Q: What surface of the target does the binder cover?

A: A patch of helices, strands and loops on a putative Se/S carrier protein-like domain-containing protein from Syntrophomonadaceae. The structures here are models, so every effect on binding is a prediction.

Q: The target sequence is: MDKSLFRTNDYCLFTFGSTSHALKAEAHLKRIGANFITIPTLREISASCGLSIKMYCDNREAYYCSIKENNILVDGVYHVTKRGNKLELQKIEGK

The starting design, an 88-residue minibinder, is: GKEIEKLLEKLSKSLKKVKGMSFEEAEKKTNELYDEVIEEFIKLGFSIYAFVKAISKVIQKAFEKYGFSEELYYLMFMVLVEVVQANQ

Predicted starting complex, target first:
């Protein structure tokens, strides 16, 4: 587990509509040596799958494109910022 | 049915005992517990996806009930994915 990624208060998140796609995305990202962690989906997000993928936002577009090229469906993409006890959640549209 | 429910209840109680272990001990114990449960799911004809869904719910309920650290909570999900990948 990357301790810096685990602790960051500013990150990007993929959510999934099914467990199948979440697991395929995880396996794919492992295969390409991506820097990510699998986390429980934030309770603030309405999603069908309770598994989400956390990454540094600098990697978001590259990982998204790689997953899409492998016919793995991402349900939602979010930018998450935690400031003290406040969680800011911005859904990234059209990507 | 009721066989899986009893197994998941036992898992939930066993996960309580992981609280307070070192990270390495918690990882090893959690892996052992999930291996036993996934064996039974496969034996009864359940899919790996059903296993992930059930264990995710158990972890979430245990976190709420027993008050695990966020680090332990993430570890429990990390181990879940590792166990699933080893059985695909």
């Amino acid at each position: 587990m990357d301790k810096s990624l685990f602790r960051t208060n500013d990150y990007c998140l993929f959510t999934f509509g099914s467990t199948s796609h979440a697991l395929k995305a995880e396996a794919h990202l492992k295969r390409i040596g991506a820097n990510f962690i699998t986390i429980p989906t934030l309770r603030e997000i309405s999603a069908s799958c309770g598994l989400s993928i956390k990454m540094y936002c600098d990697n978001r577009e590259a990982y998204y494109c790689s997953i899409k090229e492998n016919n793995i469906l991402v349900d939602g993409v979010y930018h998450v910022t935690k400031r003290g006890n406040k969680l800011e959640l911005q859904k990234i549209e059209g990507k | 049915g009721k066989e899986i429910e009893k197994l998941l209840e036992k898992l939930s109680k066993s996960l309580k005992k992981v609280k307070g272990m070192s990270f390495e001990e918690a990882e090893k114990k959690t892996n052992e517990l999930y291996d036993e449960v996934i064996e039974e799911f496969i034996k009864l004809g359940f899919s790996i996806y059903a296993f992930v869904k059930a264990i995710s719910k158990v972890i979430q309920k245990a976190f709420e009930k027993y008050g695990f650290s966020e680090e332990l909570y993430y570890l429990m999900f990390m181990v879940l994915v590792e166990v699933v990948q080893a059985n695909q």

Round one is M78R, in binder helix 4, where the methionine has no steady target contact. What happens?

A: The variant is predicted to bind more weakly. No reliable pose emerges, so contacts cannot explain why.

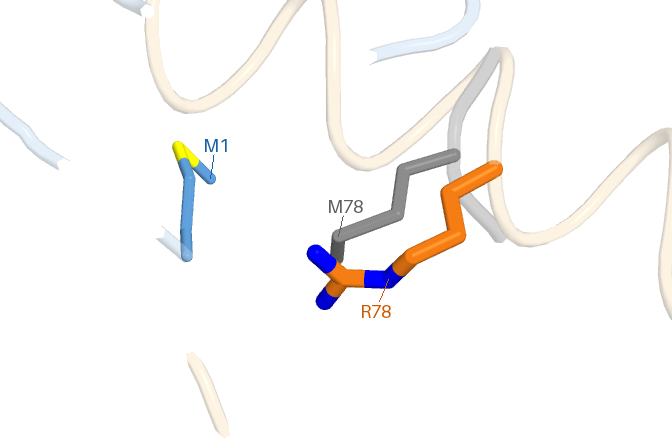
M78R near target M1, with the old side chain gray, the new one orange and target residues blue. These views use one predicted model apiece and draw its polar contacts as dashes; the description keeps to bonds found in a majority of the models.

Q: Next is E71F+Y74M+F77L+V84N. On the target, E71 touches F6; Y74 touches F6, I39 and P40; F77 touches P40 and L51; and V84 touches L23.

A: Predicted binding is much weaker, and placement is uncertain. Losing two aromatic rings may strip away hydrophobic packing, but no replacement is isolated.

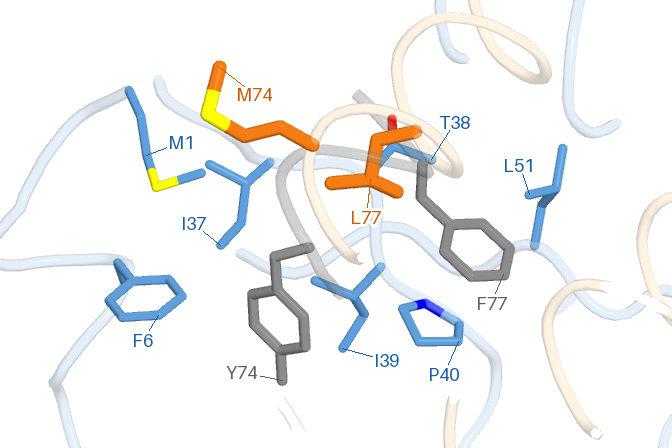
Y74M+F77L overlaid on the parent pose, with target F6, I39, P40 and L51.

Q: What about Y49N? This helix 3 tyrosine rests against target T19, S20 and L23.

A: It is predicted to bind more weakly, without settling into a pose. Asparagine may not replace the tyrosine's packing in this arrangement.

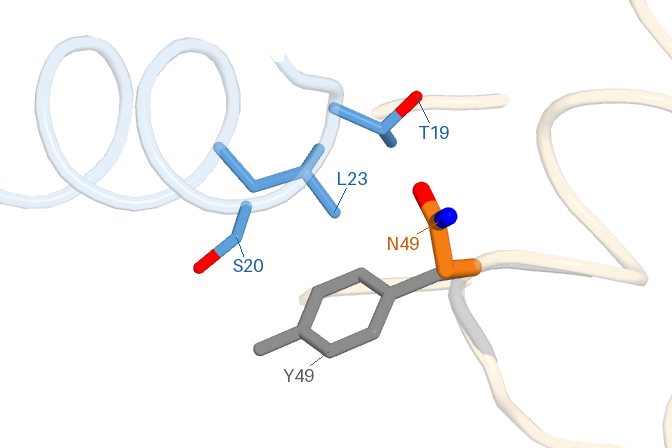
Y49N overlaid on the parent pose, with target T19, S20 and L23.

Q: Y49K+E71K+F77Q+Q85R changes three of those contact residues, plus Q85, which hydrogen-bonds to target E26.

A: Much weaker binding is expected, with no dependable pose. Polar side chains may suit the former aromatic sites poorly, though the effects are inseparable.

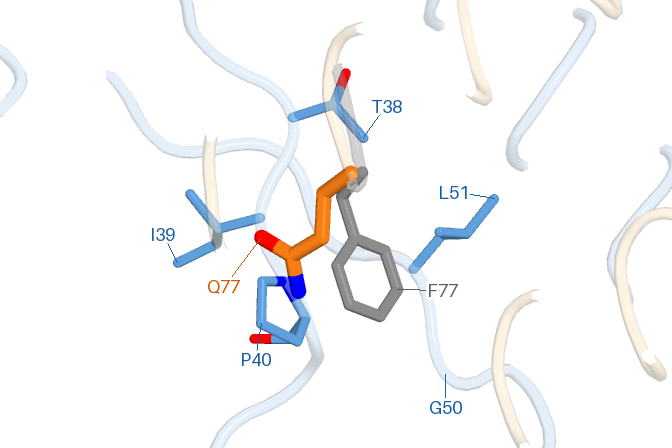
F77Q overlaid on the parent pose, with target P40 and L51.

Q: And V52T, where the helix 3 valine packs against target T19 and L51?

A: That is predicted to bind far more weakly, and placement is unclear. Threonine trades a methyl for a hydroxyl, which may lack a partner in this setting.

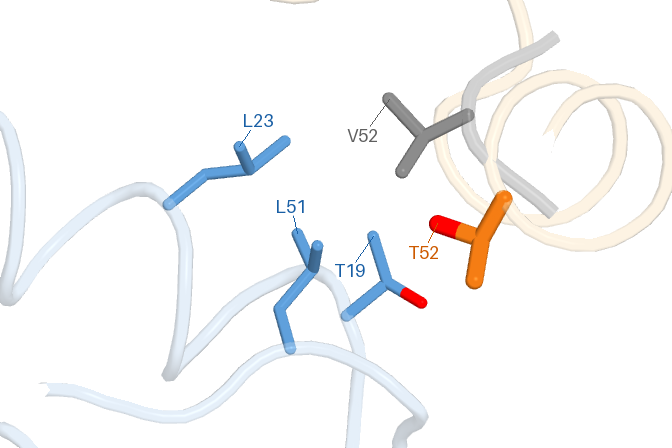
V52T overlaid on the parent pose, with target T19, L23 and L51.

Q: Consider E70D+E71R+Y73H+V81T. E70 grazes target F6 and E71 packs against it, Y73 meets target P40, and V81 meets target E26 and T38.

A: The prediction is much weaker binding. Without a trustworthy pose, the cause stays open.

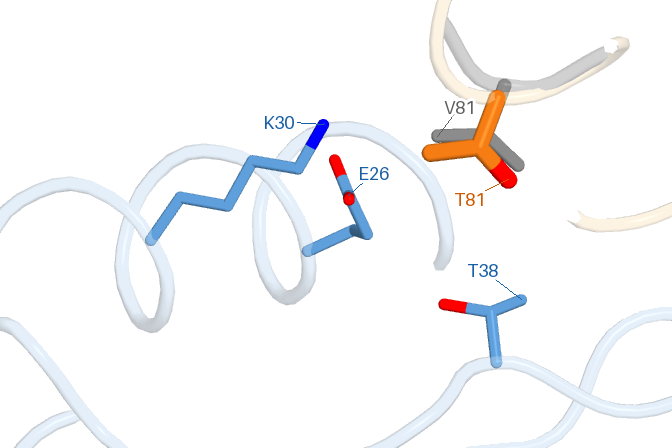
V81T overlaid on the parent pose, with target E26, K30 and T38.

Q: E71M+V81K+E82Q+Q85R alters the contacts with target F6, E26 and T38, along with E82, which has no steady partner.

A: This set is predicted to bind far more weakly and has no clear pose. Adding positive charge near target E26 is apparently not enough here.

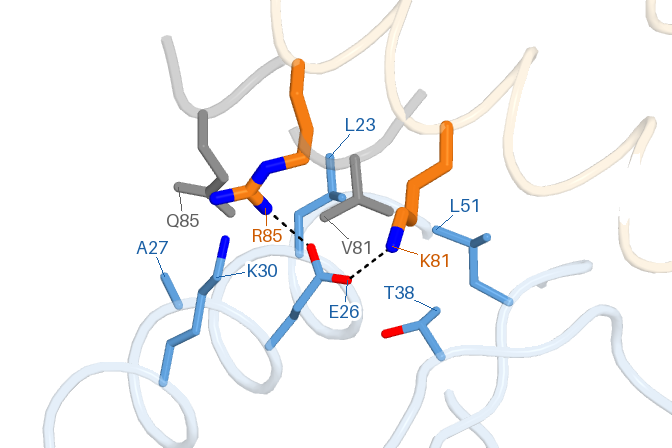
V81K+Q85R with target L23, E26, K30 and T38.

Q: How does Q60L fare? The helix 3 glutamine makes no lasting target contact.

A: It is predicted to bind more weakly. The placement is too uncertain to show why.

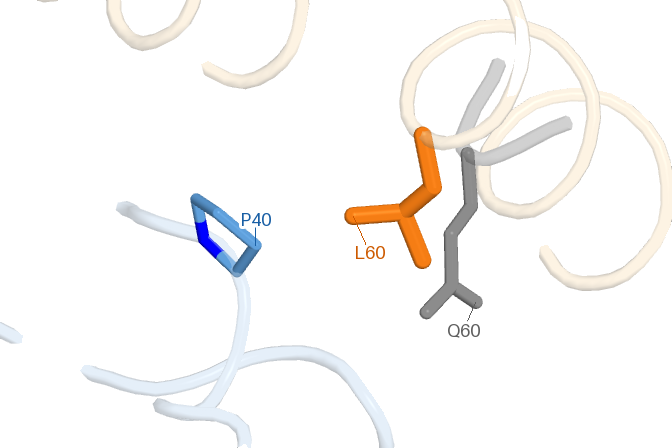
Q60L beside target P40.

Q: Y49F removes just the hydroxyl from the ring lying against target T19, S20 and L23.

A: Predicted binding becomes much weaker, with no convincing pose. A ring alone seems insufficient, so polarity may matter here.

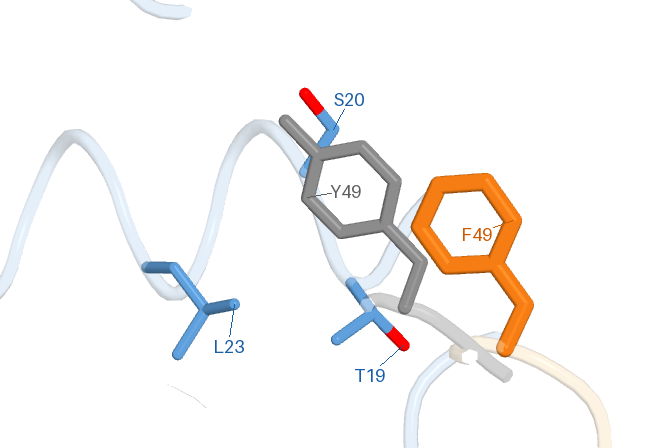
Y49F with target T19, S20 and L23.

Q: What does V81Y do to the valine's site against target E26 and T38?

A: The design is expected to bind more weakly. Tyrosine may crowd the site, though no reliable pose confirms that.

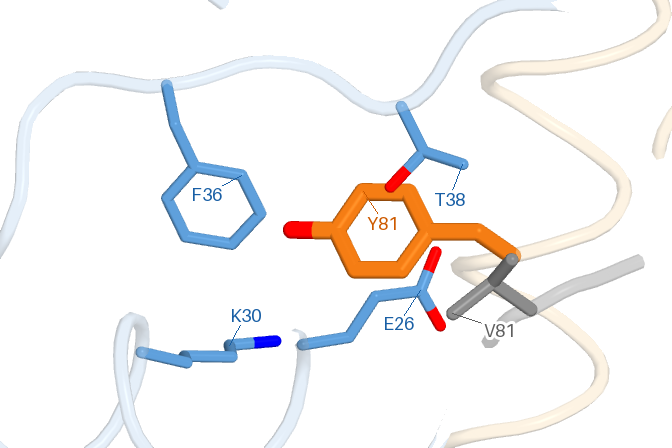
V81Y with target E26, K30, F36 and T38.

Q: Now E70D+V81I+E82S+V84I. The valines touch target E26, T38 and L23, while the glutamates make little or no contact.

A: It is predicted to bind much more weakly. The pose is unresolved, leaving the loss unexplained.

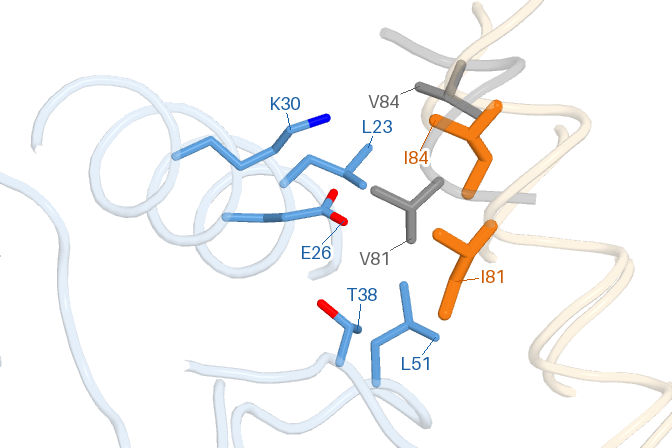
V81I+V84I with target L23, E26 and T38.

Q: In S56V+F77M+V81Y+V84W, S56 only brushes target L51, and the others cover target P40, L51, E26, T38 and L23.

A: Far weaker binding is predicted, again without a credible pose. Two bulky additions and a lost ring could all disturb the fit.

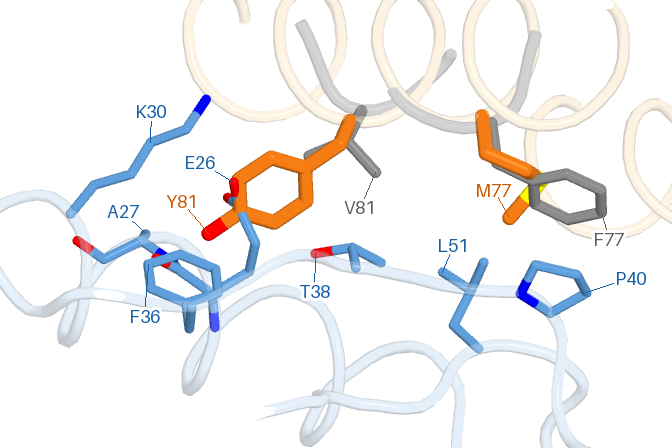
V81Y+F77M overlaid on the parent pose, with target E26, T38, P40 and L51.

Q: Then Y49D+V52T+Q60L+Q85R. On the target, Y49 touches T19, S20 and L23, V52 touches T19 and L51, Q60 has no steady partner, and Q85 hydrogen-bonds to E26.

A: This is predicted to bind more tightly and becomes the parent sequence. The pose shifts. Binder D49 and T52 hydrogen-bond to target T19, with D49 also reaching its backbone. Binder L60 packs against target R43, and R85 forms a salt bridge with target E26. Binder K53 and S56 gain hydrogen bonds to the backbone of target A47 and G50, respectively, while binder E71 and Y74 leave target F6. V52T and Q60L each hurt alone, so the gain probably depends on the combination and its new pose.

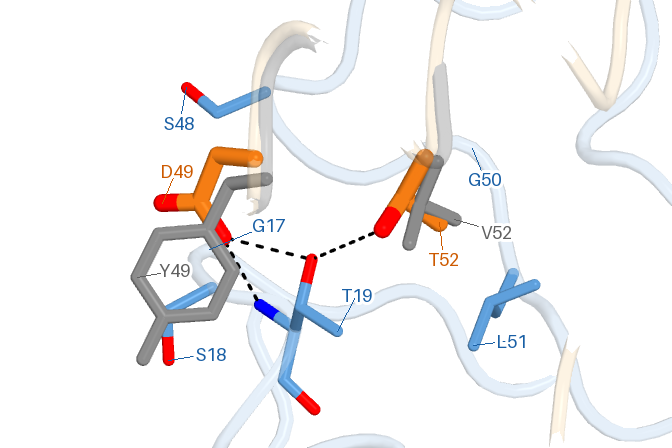
Y49D+V52T with target S18, T19 and L51, the old binder overlaid on the new pose.

Q: What about M78R on this parent sequence, where the methionine just grazes target E26 and K30?

A: Now it is predicted to bind much more tightly, and it is kept. Binder R78 forms a salt bridge with target E26, despite the like charge of target K30 nearby. Binder L60 and F63 also gain packing against target P40. The shifted pose probably puts the arginine within reach of a partner it could not use in round one.

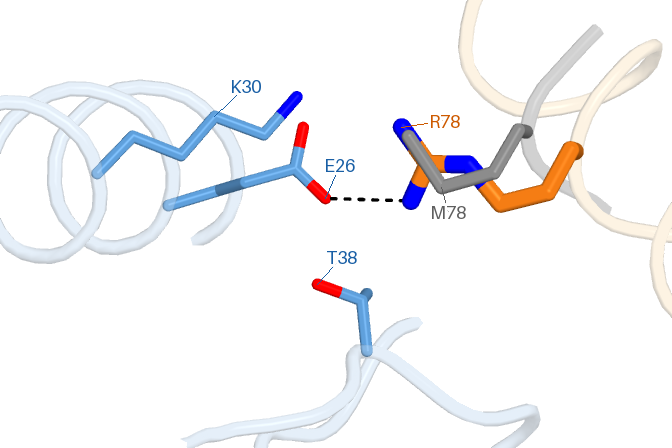
M78R with target E26, K30 and T38.

Q: Next comes F77Y+R78K+R85Q+Q88N. F77 packs against target T38, I39, P40 and L51, both arginines pair with target E26, and R85 and Q88 touch target L23.

A: Binding is expected to be far weaker. Both salt bridges vanish, binder K78 has no steady contact, and Y77 loses target T38. The lost charge pairs plausibly contribute, but all four replacements arrive together.

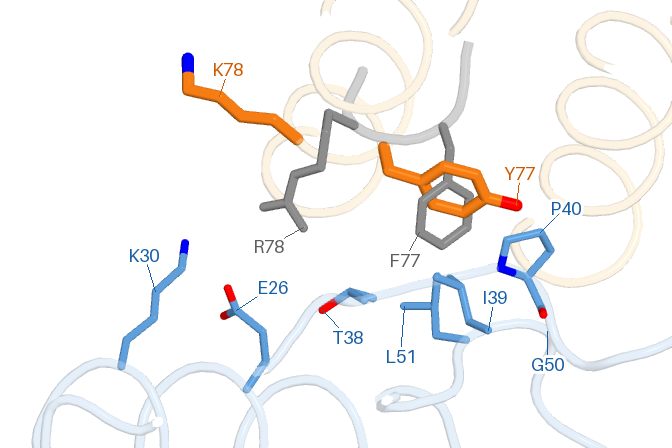
F77Y+R78K with target E26, T38, P40 and L51.

Q: And F77Y alone, on that same ring against target T38, I39, P40 and L51?

A: It too is predicted to bind much more weakly. The ring loses target T38, binder L60 loses target L42, and binder F63 loses target P40. The hydroxyl probably fits this largely nonpolar site poorly, and could explain much of the previous round.

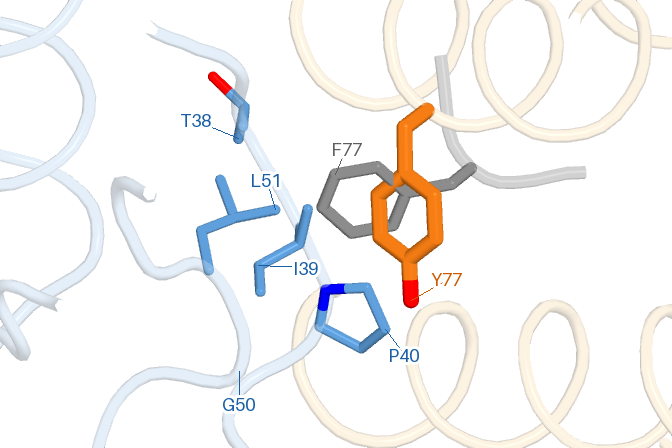
F77Y with target T38, I39, P40 and L51.

Q: T52V restores the valine. The threonine hydrogen-bonds to target T19 and packs against target G50 and L51.

A: Predicted binding is far weaker. Valine touches all three but cannot form the hydrogen bond. Unlike in the starting design, the hydroxyl has a clear partner here, which likely explains the reversed preference.

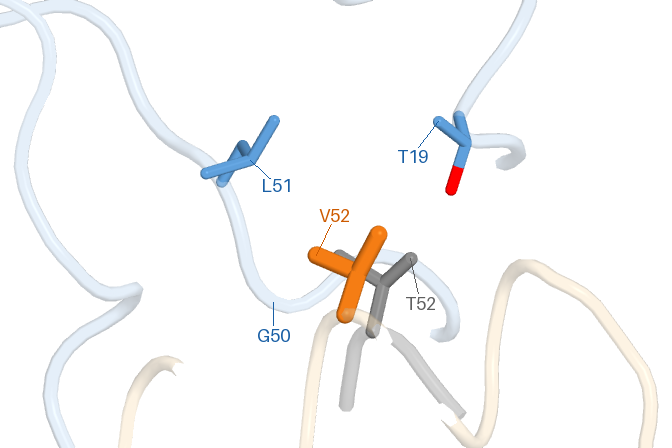
T52V with target T19, G50 and L51.

Q: What of A26G, in binder helix 2, where the alanine has no steady target contact?

A: It is predicted to bind more tightly and is carried forward. The glycine has no steady contact either, so the interface does not explain the gain.

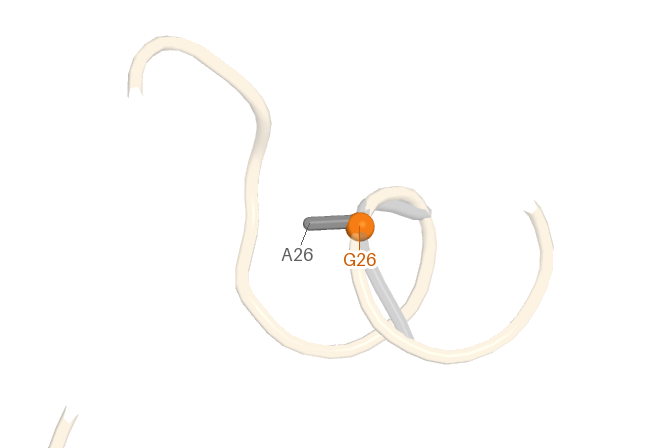
A26G, with no target residue close enough to draw.

Q: Which design comes out best?

A: The one carrying A26G+Y49D+V52T+Q60L+M78R+Q85R. It has a confidently modeled interface and is predicted to bind much more tightly than the start.

Its sequence is: GKEIEKLLEKLSKSLKKVKGMSFEEGEKKTNELYDEVIEEFIKLGFSIDAFTKAISKVILKAFEKYGFSEELYYLMFRVLVEVVRANQ

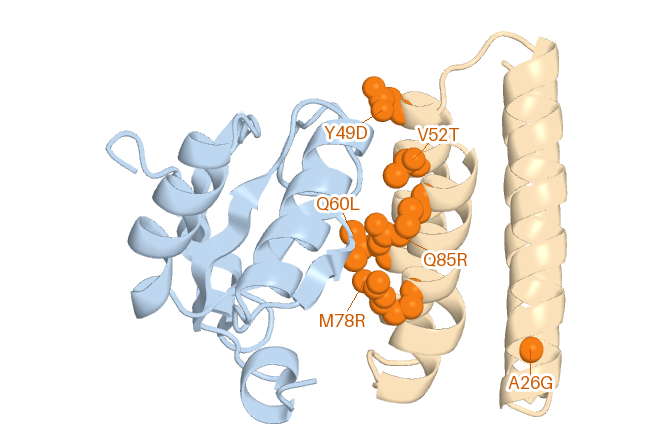
The final complex, with the target pale blue, the binder pale orange and changed side chains as orange spheres.

Q: What does this target want from a binder?

A: The predictions favor three features together. Target T19 suits short hydrogen-bonding side chains, binder D49 and T52, with binder K53 and S56 holding the backbone of target A47 and G50. The patch around target P40 suits nonpolar ones, binder L60, F63 and F77. Target E26 suits long, positive ones, binder R78 and R85. Binder F68, E70 and Y73 add packing against target F6.

In this pose, the predictions argue against adding a hydroxyl at binder position 77 or removing the one at 52. They also warn against judging a replacement in only one background, since V52T, Q60L and M78R each weaken predicted binding in the starting design, yet all belong to the best one.